# Recognizing the surface around a cysteine in bacterial cytochrome c

The landmark of this site on bacterial cytochrome c is a cysteine, the second in the CXXCH motif through which c-type cytochromes attach heme. Around it lies a surface rich in phenylalanines and bordered by charged loops. A 77-residue minibinder meets this surface with two helices.

Target sequence: MMKRFLLAVTILTGLSMATEHKVTYPKEYRTWTHVKSMVINDAHSLSDPFEGMHHIYANTKAMDGLKKQDYKNGATFVFDLLSAERSKEATVEGERKFVGVMEYNNTKYPKTGNWGFEAFAGDSTDKRVVKDSGVSCFQCHVAVEKKSYVFSEYRK

Starting binder sequence: GPDSEERKAYQRFKRNWFLLQFFDYLEDMKRRGDPVEEEDVADMLKSLSGFQEALGMSPEAQKEALAELLALIEAAR

Binder helix 1 lays F13, W17 and L20 across a patch that includes target F50, F79 and F98, while binder F18, Q21 and F22 gather around the landmark, target C140. Helix 2 runs beside the target segment from S136 to A143.

Each round mutates the parent, meaning the best design so far. All structures and effects on binding described here are computed, and none has been checked by experiment.

## Round 1: N16T

The N16T mutation in helix 1 leaves predicted binding about the same. The asparagine rests against target L46 and F50 and hydrogen-bonds to the backbone of target D48. Threonine gives up that bond but keeps the nonpolar contacts and adds target P49, which may compensate. The starting design remains the parent.

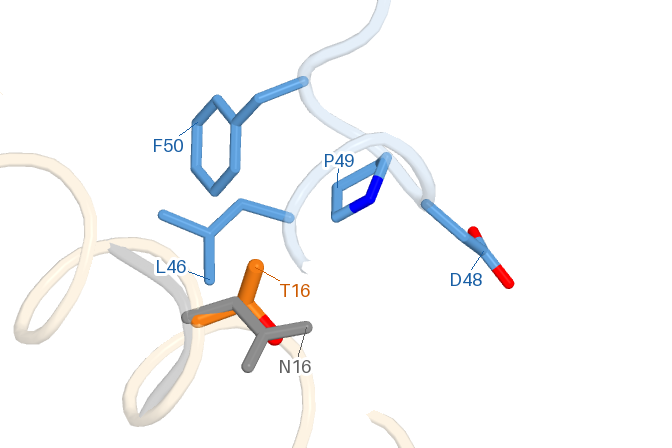
Binder N16T beside target L46, D48, P49 and F50, with the old side chain in gray, the new one in orange and target residues in blue. Here and below, any dashes link polar atoms that lie close in one sampled model; some don't hold up in repeat predictions, and the text doesn't count them.

## Round 2: Q21E and S47R

With Q21E in helix 1 and S47R in helix 2, predicted binding is weaker. Glutamate keeps the glutamine's contact with target F151 but loses C140. The small serine hydrogen-bonds to the backbone of target Q139 and C140, whereas arginine reaches away to Y149 and the backbone of V144. Binder F22 also parts from target C140, and binder A54 from target S136.

A looser fit around the cysteine is a plausible cause, though either new charged residue could be responsible. Neither is kept.

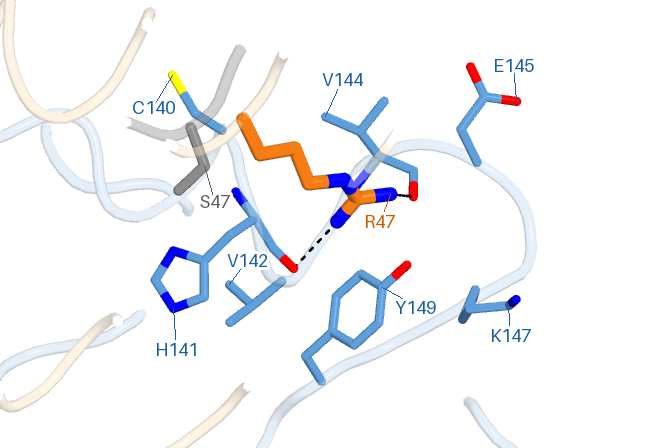
Binder S47R with target residues including C140, V144 and Y149.

## Round 3: W17L and Q21W

Combining W17L and Q21W in helix 1 is predicted to be severely damaging. Binder W17 spreads its broad ring across target F50, F79, F98, G100 and A119, of which leucine reaches only F50. The new tryptophan at position 21 retains target C140 and F151 and adds I56 and F79.

The likely reading is that added bulk nearby cannot make up for an emptied pocket, although W21 may carry its own cost. The pair is discarded.

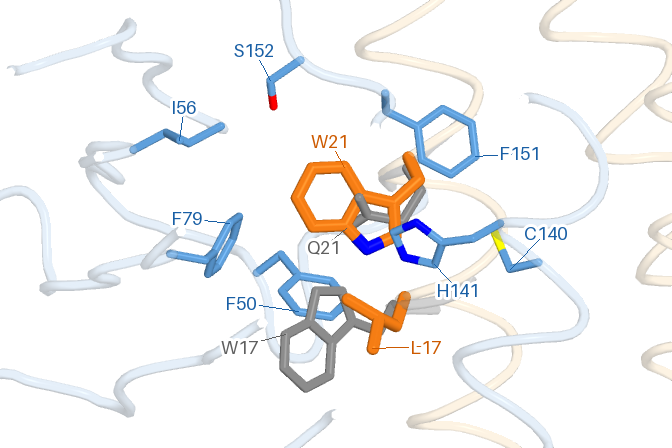
Binder W17L and Q21W with target residues including F50, I56, F79, C140 and F151.

## Round 4: M44R

For M44R in helix 2, the predicted effect is strongly negative. Methionine only grazes target A143, while arginine extends to F151. Binder W17 loses target F98, binder F13 loses target V129, and binder K14 trades its hydrogen bond to target S136 for simple contact. Binder F51 does gain target C140.

A charge in these nonpolar surroundings may disturb how both helices sit, which would explain so large an effect from a marginal contact. M44 stays.

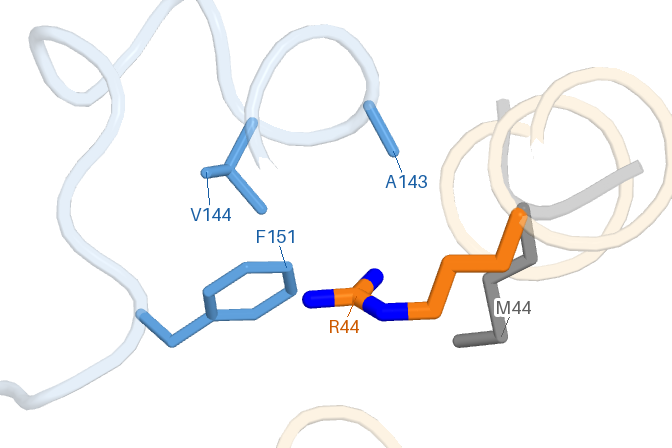
Binder M44R near target A143, V144 and F151.

## Round 5: F18V

F18V in helix 1 is predicted to be tolerated, with no clear gain or loss. The phenylalanine touches target C140, but the shorter valine finds no lasting partner, and the binder shifts on the target. Among the changes, binder W17 exchanges target F98 for M102, binder F22 gains target Y149, and binder K14 loses its bond to target S136. These exchanges appear to balance, and the parent keeps F18.

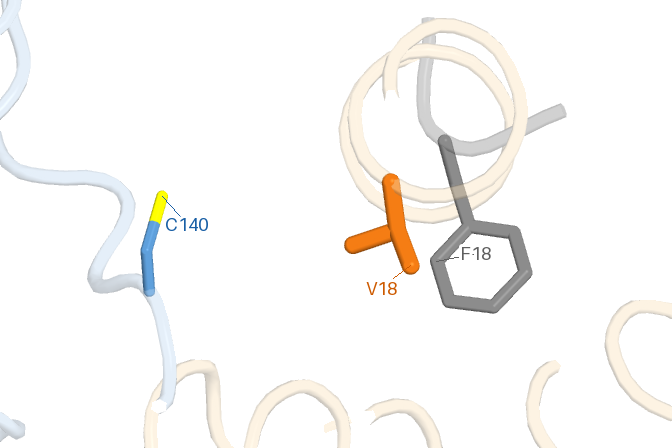
Binder F18V beside target C140.

## Round 6: E6P

Predicted binding hardly changes with E6P, near the start of helix 1. The glutamate forms a salt bridge with target K131, whereas proline makes no persistent contact. Exposed ion pairs often contribute little, and proline is most easily accepted in a helix's first turn, so both aspects of the change may be cheap. The mutation is not adopted.

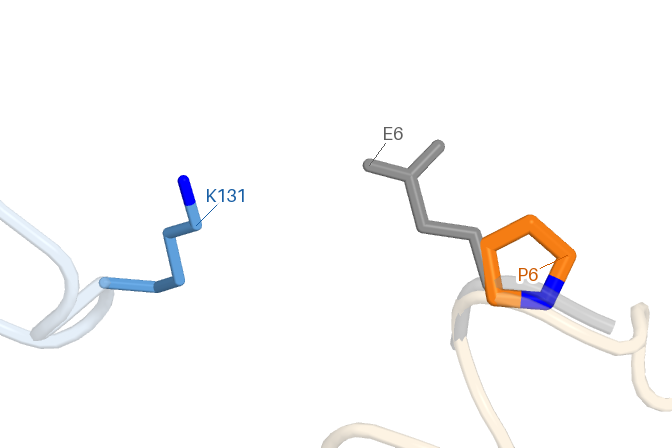
Binder E6P beside target K131.

## Round 7: N16Q and F23Y

The design carrying N16Q and F23Y, both in helix 1, is expected to be a stronger binder. Glutamine preserves the bond to the backbone of target D48 and the contact with F50, while exchanging L46 for P49. Tyrosine stays against target M38 and H44, but both it and binder L20 lose touch with target I40.

The longer amide may suit the target loop better, or the hydroxyl may suit a partly exposed edge. The contacts do not decide between them. Both mutations enter the parent.

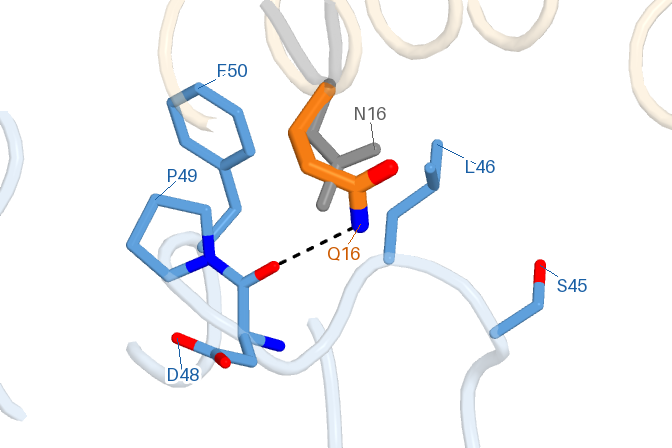
Binder N16Q with target S45, L46, D48, P49 and F50.

## Round 8: R12Y

R12Y in helix 1 is predicted to strengthen binding. Arginine makes a salt bridge with target D48, while tyrosine merely brushes that residue. The contacts do not explain the gain, but they show that an ion pair in a model need not be worth preserving. Y12 is carried forward.

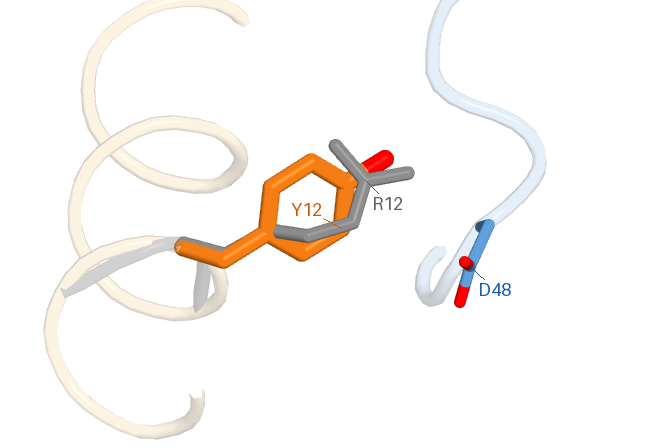
Binder R12Y beside target D48.

## Round 9: L20I and R32Y

Together, the helix 1 mutations L20I and R32Y are predicted to weaken binding. Isoleucine keeps leucine's contacts with target L46, F50 and F79 and adds I40. Tyrosine lies against target R155, giving up the arginine's salt bridge to E153. The bridges from binder R31 to target E153 and from binder D24 to target K36 also disappear.

Disruption of this charged cluster may outweigh new hydrogen bonds to target H44 and H54, though isoleucine's poorer fit to a helix could also matter. The parent is unchanged.

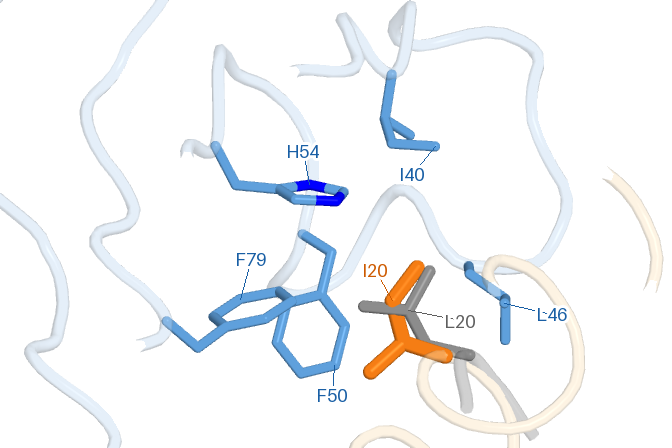
Binder L20I among target I40, L46, F50, H54 and F79.

## Round 10: Q21N

The predicted effect of Q21N in helix 1 is neutral. Although shorter by a methylene group, asparagine reaches target C140 and F151 just as glutamine does, and binder Y23 gains a hydrogen bond to target H44. Either uncharged amide seems to fit here. The parent retains Q21.

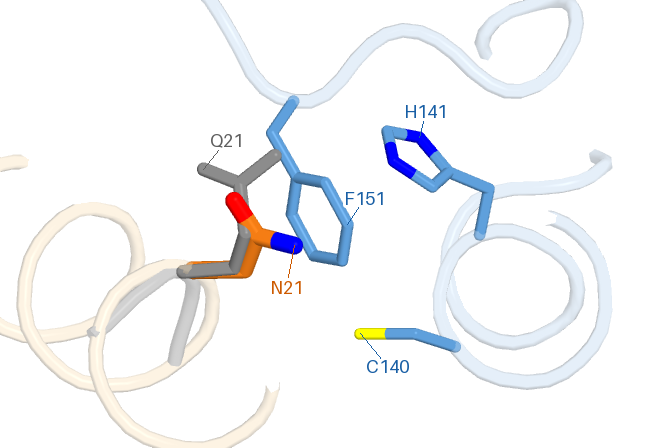
Binder Q21N with target C140, H141 and F151.

## Round 11: K14M

K14M in helix 1 is predicted to be advantageous. Lysine hydrogen-bonds to target S136, whereas methionine makes only light contact with S136 and C137. The benefit may come from removing a charge that is costly to shield from water, while keeping a flexible side chain next to a nonpolar cysteine. M14 joins the parent.

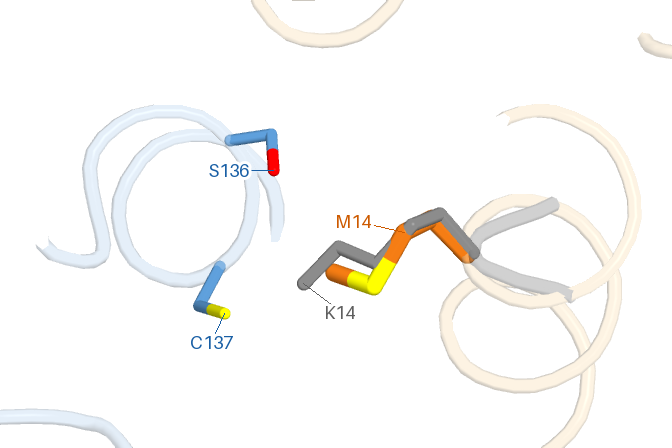
Binder K14M beside target S136 and C137.

## Round 12: D28G

With D28G in helix 1, predicted binding stays level. The aspartate pairs with target K36 but also sits near the like charge of target E153. Glycine contacts neither, so the lost attraction and the relieved repulsion may roughly cancel. The parent keeps D28.

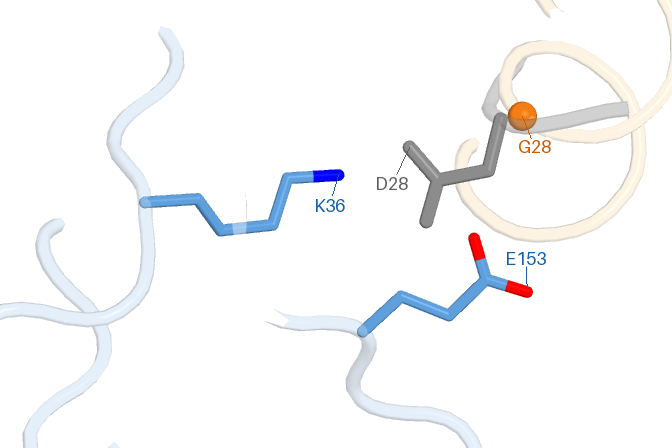
Binder D28G with target K36 and E153.

## Round 13: Y23Q and S47L

Y23Q in helix 1 and S47L in helix 2 yield what is expected to be a much weaker binder. Glutamine hydrogen-bonds to target H44 but loses the ring's contact with M38. Leucine, lacking a hydroxyl, cannot reproduce serine's bonds to the backbone of target Q139 and C140 and instead meets E145. The binder settles differently: its Y12 engages target D48, while its Y10 loses the bond to target K131 and its W17 leaves target F98.

As in round 2, a larger residue at position 47 accompanies a loss. This points to a need for serine, though neither round isolates it. Both mutations are dropped.

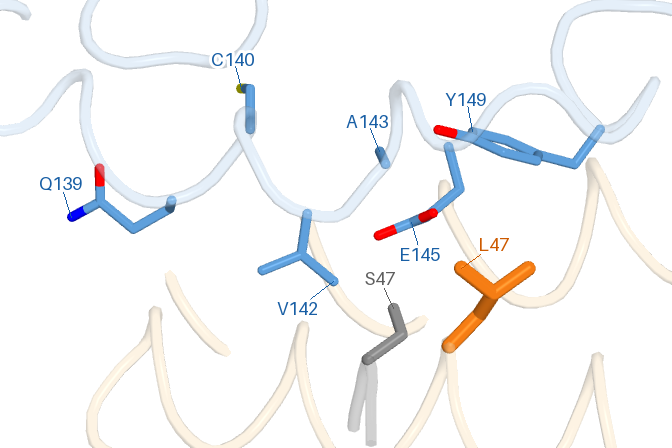
Binder S47L with target residues including Q139, C140, A143 and E145.

## Round 14: Q16M

Q16M in helix 1 is predicted to be tolerated without a clear benefit. Methionine covers target P49 and F50 as glutamine does, but forfeits the bond to the D48 backbone. Binder Y12 now bonds to that backbone and binder F13 gains target F50, so neighbors may make up the difference. Q16 remains.

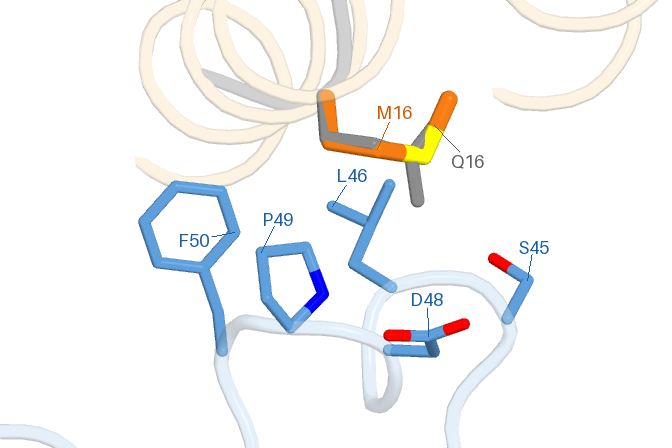
Binder Q16M with target S45, L46, D48, P49 and F50.

## Round 15: Q21N and F22I

When Q21N is paired with F22I in helix 1, predicted binding is stronger. Asparagine again holds target C140 and F151. Isoleucine keeps only F151, where phenylalanine also reaches target C140 and A143.

Since Q21N alone is neutral in an earlier parent, the gain probably depends on F22I, by itself or in combination. Less crowding near the cysteine is one possibility, but the contacts offer no direct explanation. Both mutations are adopted.

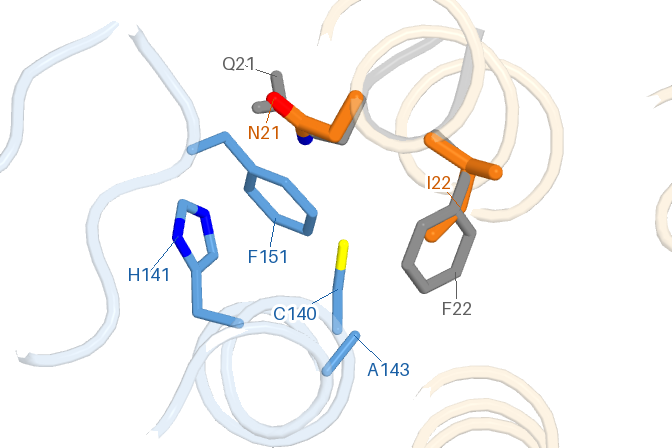
Binder Q21N and F22I with target C140, H141, A143 and F151.

## Round 16: L55M

L55M in helix 2 makes little difference to predicted binding. Leucine and methionine both lean on target S136, and their similar size and nonpolar character seem to serve equally well. The parent keeps L55.

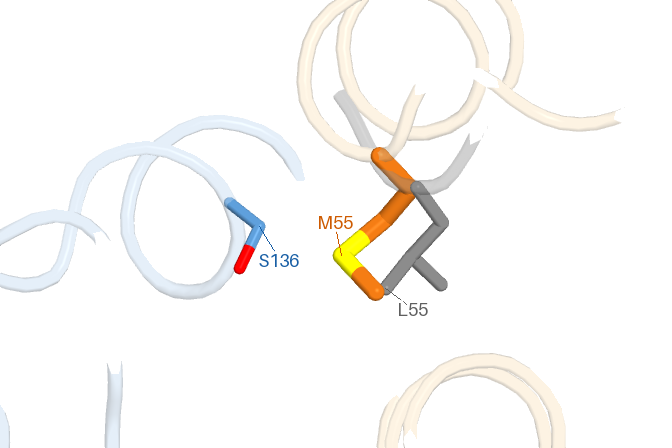
Binder L55M beside target S136.

## The resulting design

The best design is the one from round 15, carrying R12Y, K14M, N16Q, Q21N, F22I and F23Y. It is expected to be a much stronger binder than the starting design, and its interface is modeled with confidence.

Final binder sequence: GPDSEERKAYQYFMRQWFLLNIYDYLEDMKRRGDPVEEEDVADMLKSLSGFQEALGMSPEAQKEALAELLALIEAAR

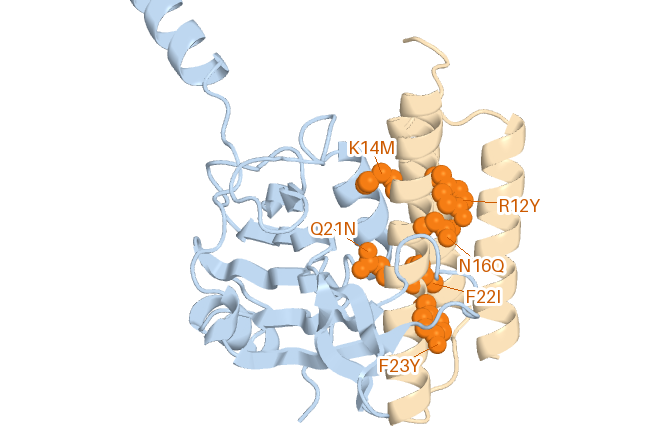
The whole final complex, with the target in pale blue, the binder in pale orange and the side chains that differ from the start as orange spheres.

## What this target wants from a binder

The predictions favor a nonpolar face on helix 1, centered on a large aromatic residue. Binder W17 fills the pocket formed by target F50, F79, F98, G100 and A119, flanked by binder F13 and L20, while binder Y23 covers target M38 and H44. Near target C137, C140 and F151, the favored binder residues are uncharged and moderate in size: methionine at 14, an amide at 21 and isoleucine at 22. On helix 2, the favored designs keep a nonpolar M44 and a small S47 that bonds to the target backbone.

At the rim, they retain the salt bridges from binder D24 to target K36 and from binder R31 and R32 to target E153. Those made by binder positions 6, 12 and 28 appear dispensable, and tyrosine is preferred to arginine at 12. Binder position 16 accepts varied side chains that reach target F50, and position 18 tolerates valine.

The clearest thing to avoid is arginine at binder position 44. With less certainty, because the evidence comes from paired mutations, the predictions also disfavor shrinking W17, enlarging S47, placing charge or bulk at 21, removing the ring at 23, and breaking the salt bridges to target E153.